# Designing a minibinder against a Spirochaetales HAD-superfamily hydrolase

The surface covered by this binder combines exposed hydrophobic side chains, stretches of accessible backbone and a rim of charged residues. It belongs to a HAD-superfamily hydrolase (subfamily IA, variant 3) from Spirochaetales, of which the sequence here may be one domain. All structures and binding outcomes are predictions, with no experimental measurements behind them.

Target sequence: MLFIFDMGGVVTDNVVVIPRIAEKLGITESDFYRFAKQSALPETIAAAKRGPNPYAEGGLADLQRGTLDEAQFWYNFEKVSGIAVPCDYWRFYFQPEKIAGTYQLIEALRKKYRVVAGTNTIRCHYDVHNERGDYACFDKVYASHLMGIIKPDAEFWHFILEMERTPPEQTVFFDDNEDNVRAALKLGIQAHLFTSSDEAASAVREWL

Starting binder, 72 residues: SLERRLEDLADRYENYLRHLAEEAEDPDDAVDALYEFFSQMGGRDGIPPERVEEYEGELREFAARLIERLLR

Backbone model:
């Protein structure tokens, strides 16, 4: 059995920074997303398809794929928006907090099984988690910005399953995003929508 | 060819492979990490897992050259 946990909203909380960034810049969140969409690499803009998830397109997707770093994102953002950005707000406002119940669940599972993280993230958030020791509970961390693949792209799980030499039917996945859960289910993974650490523990009780 | 396929993988996963090389404790561990990656991902490029040993020398040589390039 392999267990894959998302980070944001599952293992750590207080990870949503865009509202604070938008407030600091004096714009709405809607305006921020519009500018971020255009703060992408040219090829990302040229290939753009309209979709419901702003994190799956534009500069946010490029950050999460690791094809664009934060300095270049903010340079592009300044050009598109006309708003000065004096420092890396992605890093500045990122103050994640551990969800104790999930850490306890992971510790219990690791006594018998491999437990890994599978996370859409950006370079500076990944660095903050490492500095804090937030990843120490995992056997390995699979981060989108290193892999070049973002959830819910099926290749995200294919990559992990290949590296872990584990078939999807021997894999459990937790994520608080419904699109990611649905994508994993389509691959034959036992995927669960994360709502609380107590419900997650209940879902995997047979392996505890 | 095998080398062309390995270069395609190296280009596609450059960030990941650089990360593996940088986290390694010494050069032998870096080569081992990249070898393991190419042996596992090679199945998608037509190298069956049971035949990976036939290519071990080529994979390790490629890994060593790639590490020098990545950590430059």
């Amino acid at each position: 059995m392999l267990f894959i946990f998302d980070m944001g909203g599952v293992v750590t909380d207080n990870v949503v920074v865009i509202p604070r960034i938008a407030e600091k810049l004096g714009i709405t969140e809607s305006d921020f997303y519009r500018f971020a969409k255009q703060s992408a690499l040219p090829e990302t803009i040229a290939a753009a398809k309209r979709g419901p998830n702003p994190y799956a397109e534009g500069g946010l997707a490029d950050l999460q794929r690791g094809t664009l770093d934060e300095a270049q994102f903010w340079y592009n953002f300044e050009k598109v928006s006309g708003i000065a950005v004096p420092c890396d707000y992605w890093r500045f406002y990122f103050q994640p907090e551990k969800i104790a119940g999930t850490y306890q669940l992971i510790e219990a599972l690791r006594k018998k099984y491999r437990v890994v993280a599978g996370t859409n993230t950006i370079r500076c958030h990944y660095d903050v988690h490492n500095e804090r020791g937030d990843y120490a509970c995992f056997d390995k961390v699979y981060a989108s910005h290193l892999m070049g693949i973002i959830k819910p792209d099926a290749e995200f799980w294919h990559f992990i399953l290949e590296m872990e030499r584990t078939p999807p039917e021997q894999t459990v996945f937790f994520d608080d995003n419904e699109d990611n859960v649905r994508a994993a289910l389509k691959l034959g993974i036992q995927a669960h929508l994360f709502t609380s650490s107590d419900e997650a523990a209940s879902a995997v009780r047979e392996w505890l | 060819s095998l080398e062309r396929r390995l270069e395609d993988l190296a280009d596609r996963y450059e960030n990941y492979l650089r990360h593996l090389a940088e986290e390694a404790e010494d050069p032998d561990d870096a080569v081992d990490a990249l070898y393991e990656f190419f042996s596992q991902m090679g199945g998608r490029d037509g190298i069956p897992p049971e035949r990976v040993e036939e290519y071990e020398g080529e994979l390790r040589e490629f890994a060593a050259r790639l590490i020098e390039r990545l950590l430059r």

On the binder's first helix, N15 hydrogen-bonds to the backbone of target G66 and H145, and H19 rests against target Y126 and L146. Binder Y16 hydrogen-bonds to target K140, pairs backbone to backbone with L146, and lies against L146 and F159. Binder Y13 also touches F159.

On the second helix, F37 covers target F159 and M163, while Q40 meets M163 and R165. Binder E36 and R44 form salt bridges with target R165 and E155, respectively.

Each mutant is built on the current lead, the best design so far, and compared with it. Substitutions always refer to the binder.

## The G66 loop and the M163 patch

The first mutant combines N15->R with Q40->A, and predicted binding is stronger. The longer arginine keeps the hydrogen bonds to the target backbone at G66 and H145, adds one at R65, and leans on G66 instead of L146. Its guanidinium group is well suited to donating to backbone carbonyls. A40 still touches target M163 but leaves R165. Elsewhere, binder H19 and S39 gain hydrogen bonds to target Y126 and R165, and binder M41 settles against E162. The substitutions cannot be credited separately, and both enter the current lead.

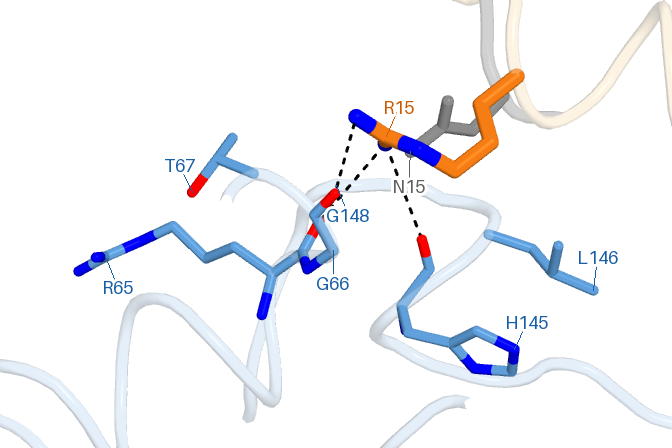
N15->R beside target R65, G66 and H145, with the old side chain gray, the new one orange and target residues blue. These views use one predicted model apiece and draw its polar contacts as dashes; the discussion ignores those that don't recur across predictions.

With R15->H, L20->A, F37->L and A40->L, predicted binding is much weaker. No reliable pose emerges, so the new contacts are unknown. Binder L20 only grazes target K140 in the lead, making the shorter side chain at 15 and the reshaped contacts with M163 likelier suspects.

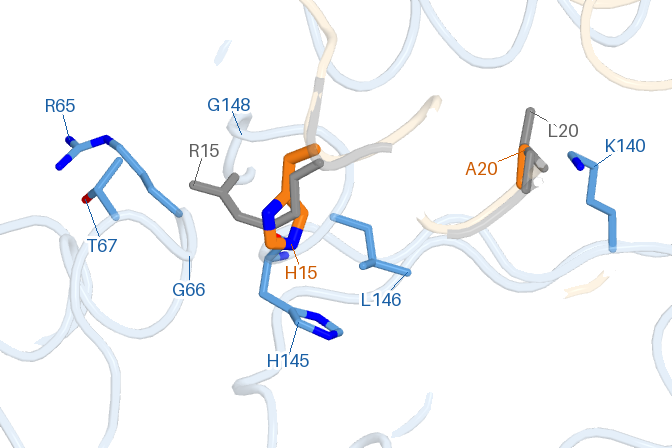
R15->H and L20->A laid onto the earlier pose, near target G66, K140 and H145.

F37->Y, A40->G, M41->L and R44->F together weaken predicted binding sharply, again without a dependable pose. The set alters binder side chains covering target F159 and M163, removes the charge that pairs with E155, and puts a flexible glycine in a helix. Any of these could contribute.

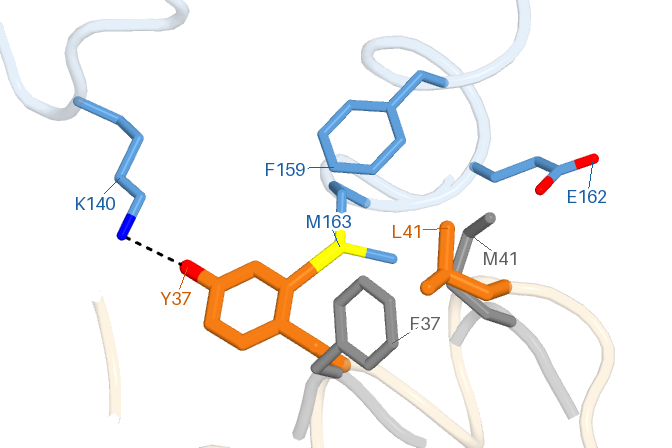
M41->L and F37->Y near target F159, E162 and M163.

## Around target L146 and F159

H19->V alone makes predicted binding much weaker. Valine still touches target L146 but loses both the packing and the hydrogen bond with Y126. A short, branched side chain apparently cannot span these residues as the histidine ring does.

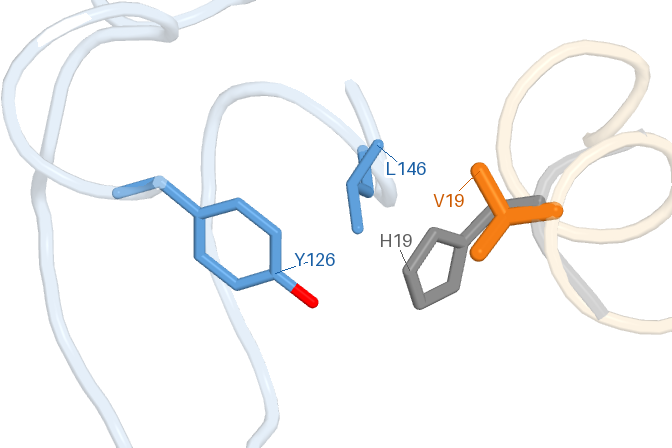
H19->V beside target Y126 and L146.

For F37->V, predicted binding is weaker. Valine retains target M163 but no longer reaches F159, suggesting that the large ring matters for covering the whole hydrophobic patch. The hydrogen bond from binder H19 to target Y126 also disappears.

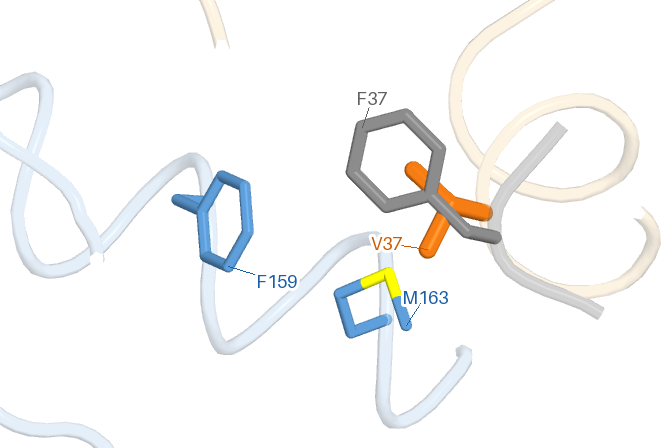
F37->V beside target F159 and M163.

Pairing Y13->K with L20->R also weakens predicted binding. K13 keeps contact with target F159 and adds a hydrogen bond to the M147 backbone, but R20 brings a positive charge close to target K140. That lysine loses its bond to binder Y16 and pairs with binder E36. Repulsion and this rearrangement are plausible causes, though the lost ring at 13 may contribute.

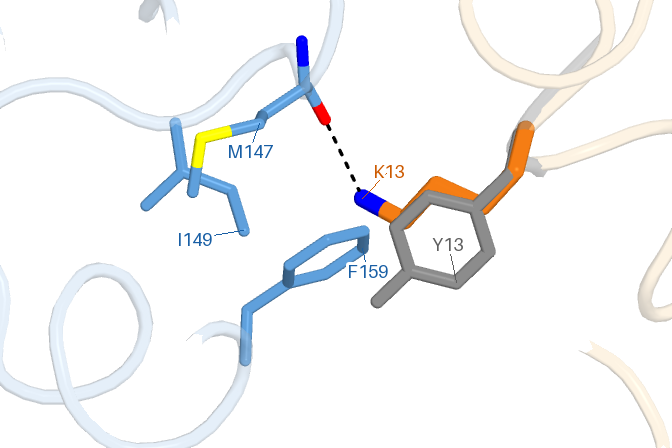
Y13->K near target M147, I149 and F159.

The mutant carrying Y16->M, E23->V, A40->H and R44->Q is predicted to bind far more weakly. Its placement is too uncertain to read contacts from. Methionine lacks the hydroxyl that Y16 offers target K140, and glutamine cannot form a salt bridge with target E155, but neither substitution is tested alone.

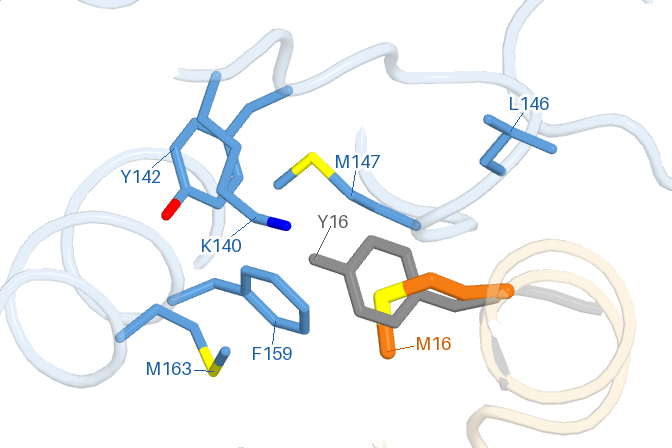
Y16->M laid onto the earlier pose, among target K140, L146 and F159.

H19->N gives much weaker predicted binding. Asparagine touches target L146 and hydrogen-bonds to its backbone, yet loses Y126. Binder R15 also lets go of the target backbone at R65 and H145, and new contacts from binder Y16 and S39 evidently do not compensate. Like valine, asparagine seems unable to replace a ring lying against Y126.

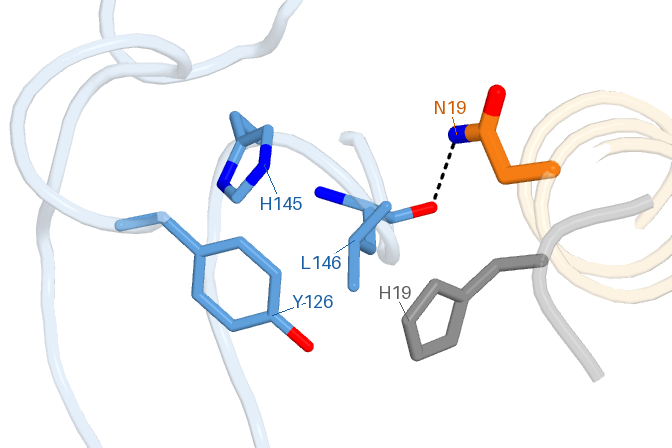
H19->N near target Y126, H145 and L146.

## The rim at target R165

E36->R leaves predicted binding about the same, and the lead keeps E36. The salt bridge to target R165 vanishes and the arginine finds no lasting partner. The hydrogen bonds from binder S39 to R165 and from binder H19 to Y126 go too. All of these appear dispensable here, which suggests that H19 matters more for its packing than for that bond.

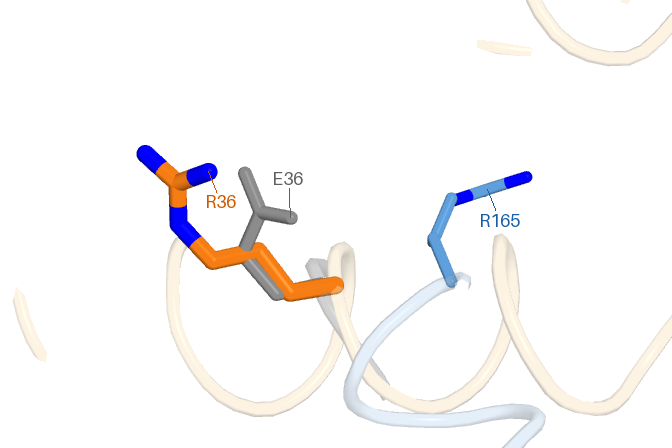
E36->R beside target R165.

## The target backbone from H145 to G148

Predicted binding weakens with R15->L plus E23->Y. Leucine has no side-chain hydrogen-bond donor and rests on target G148, while Y23 gains contact with target R123, H145 and L146. The pose shifts: binder H19 turns toward G66, and binder Y16 loses its bonds to K140 and the L146 backbone. The added packing seems a poor trade for these polar anchors.

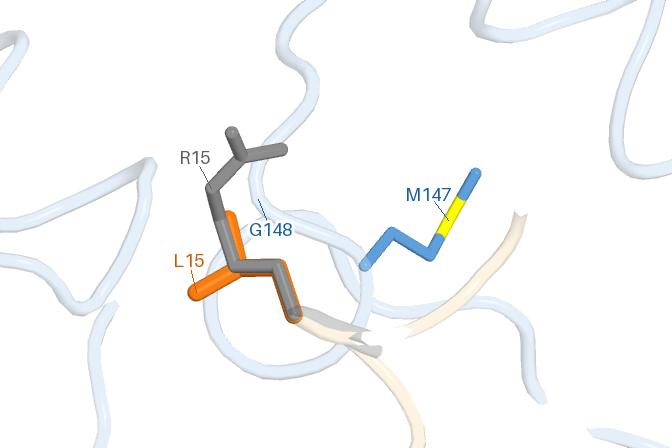
R15->L near target M147 and G148, with the old binder laid onto the new pose.

Combining R15->T, H19->Y, A40->W and R44->K likewise yields weaker predicted binding. T15 touches target M147 and G148 without the arginine's hydrogen bonds, Y19 keeps only L146, and K44 has no stable partner despite retaining the charge. W40 lies against target M163 and R165 and bonds to the backbone of E162 and M163, but binder Y16 loses K140. The losses presumably outweigh what the tryptophan adds.

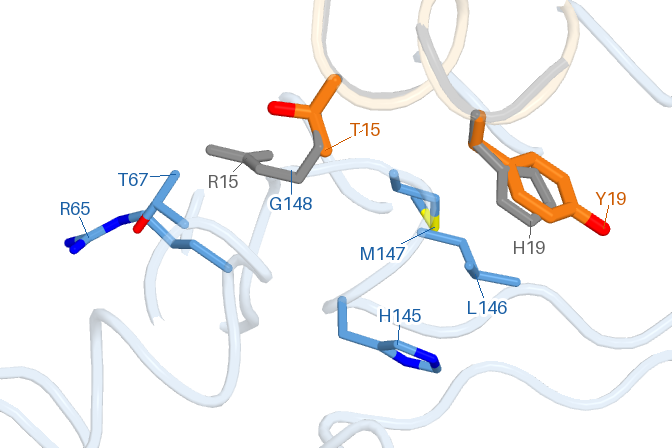
R15->T and H19->Y near target R65, H145, L146 and G148, with the old binder laid onto the new pose.

R15->F by itself is predicted to weaken binding greatly. The ring spreads over target G66, L146, M147 and G148 but cannot hydrogen-bond to their backbone. Neighboring binder Y16 loses both its hold on L146 and its bond to K140. Hydrophobic bulk at 15 thus appears to dislodge Y16 as well as sacrificing the arginine's bonds.

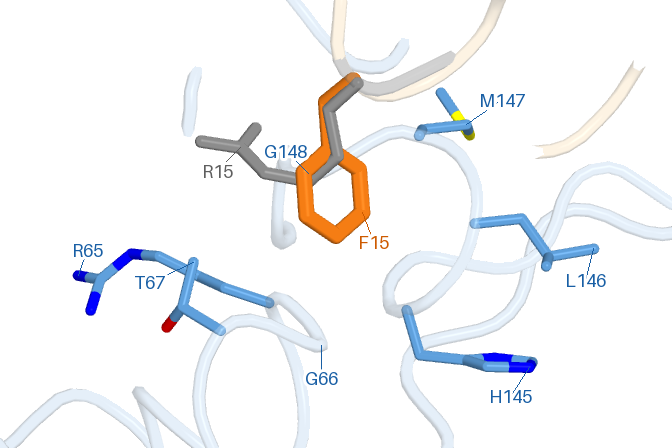
R15->F among target G66, L146, M147 and G148, with the old binder laid onto the new pose.

## The binder's periphery and both contact helices

With R5->K, predicted binding is stronger, and K5 joins the current lead. Neither side chain makes a sustained contact with the target, so the contacts do not explain the gain.

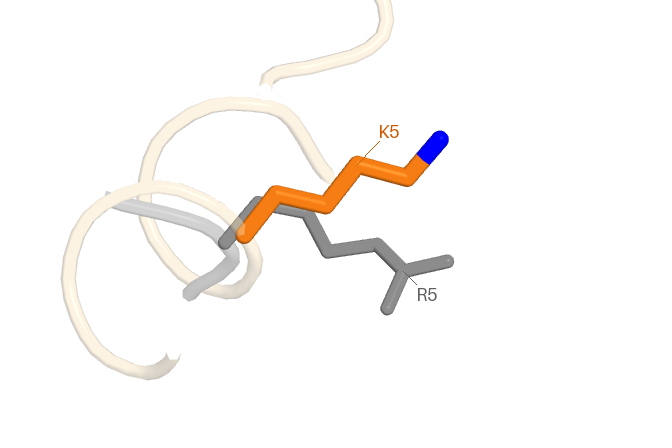
R5->K, with no target residue close enough to be drawn.

R15->N together with F37->I makes predicted binding much weaker. Asparagine bonds to the target backbone at G66 and touches L146, but misses R65 and H145. Isoleucine, like valine earlier, keeps M163 and loses F159. Binder E36 and S39 also release target R165, and binder M41 leaves M163. Shortening a key side chain on each helix probably loosens both parts of the interface.

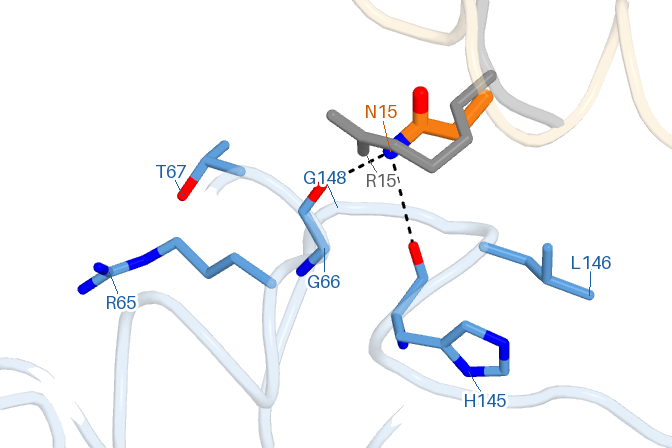
R15->N near target R65, G66, H145 and L146.

D8->R, Y13->F, P27->F and D45->F together strengthen predicted binding, and all are carried forward. In the lead, Y13 hydrogen-bonds to target E155. F13 gives up that bond, keeps F159 and adds I149, a fitting setting for a nonpolar ring. Positions 8, 27 and 45 have no persistent target contact before or after, although indirect effects are possible, so F13 cannot take sole credit.

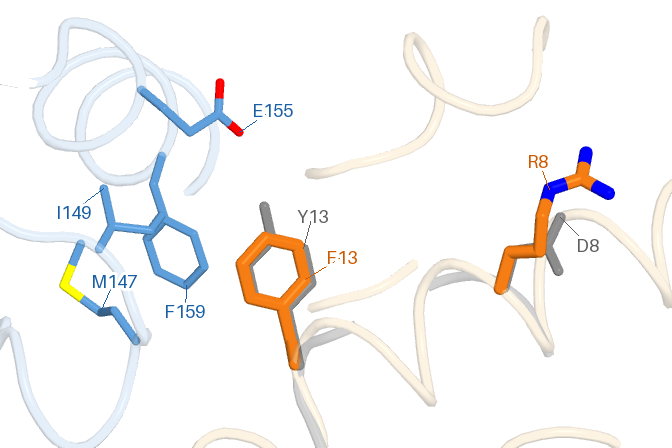
Y13->F and D8->R, shown with target M147, I149, E155 and F159.

## What this target wants

That last mutant is the best design overall, with a confidently modelled interface and much stronger predicted binding than the start. It carries R5->K, D8->R, Y13->F, N15->R, P27->F, Q40->A and D45->F.

Final binder: SLERKLERLADRFERYLRHLAEEAEDFDDAVDALYEFFSAMGGRFGIPPERVEEYEGELREFAARLIERLLR

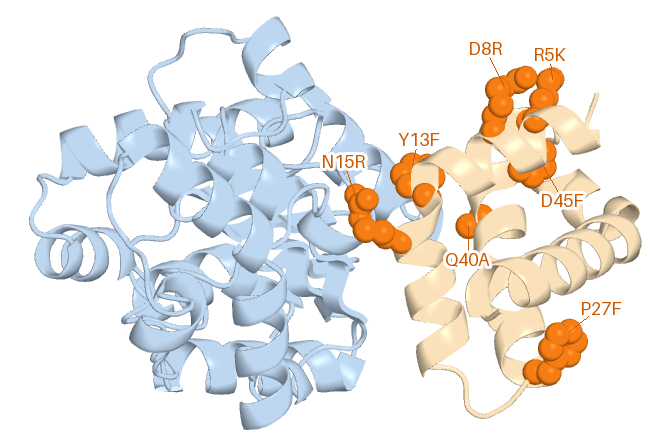
The final complex, with the target pale blue, the binder pale orange and side chains that differ from the start as orange spheres.

On the first helix, the predictions favor a long hydrogen-bond donor at 15, with arginine reaching the target backbone at R65 and H145. They favor histidine at 19, lying across target Y126 and L146. Binder Y16, never substituted alone, links K140, L146 and F159, and every mutant seen to lose its K140 bond is predicted to bind more weakly. Phenylalanine at 13 fits against target I149 and F159.

On the second helix, they favor a large aromatic at 37 to cover target F159 and M163, accompanied by a small A40 and a flexible, hydrophobic M41. Binder R12 and R44 pair with target E155, and R44 also with E162, though their individual value is untested. The salt bridge from binder E36 to target R165 appears optional.

The predictions argue against short or hydrophobic side chains at 15, smaller ones at 19 and 37, and probably positive charge at 20 beside target K140. Extra packing is not expected to help when it displaces the hydrogen bonds of binder R15 and Y16.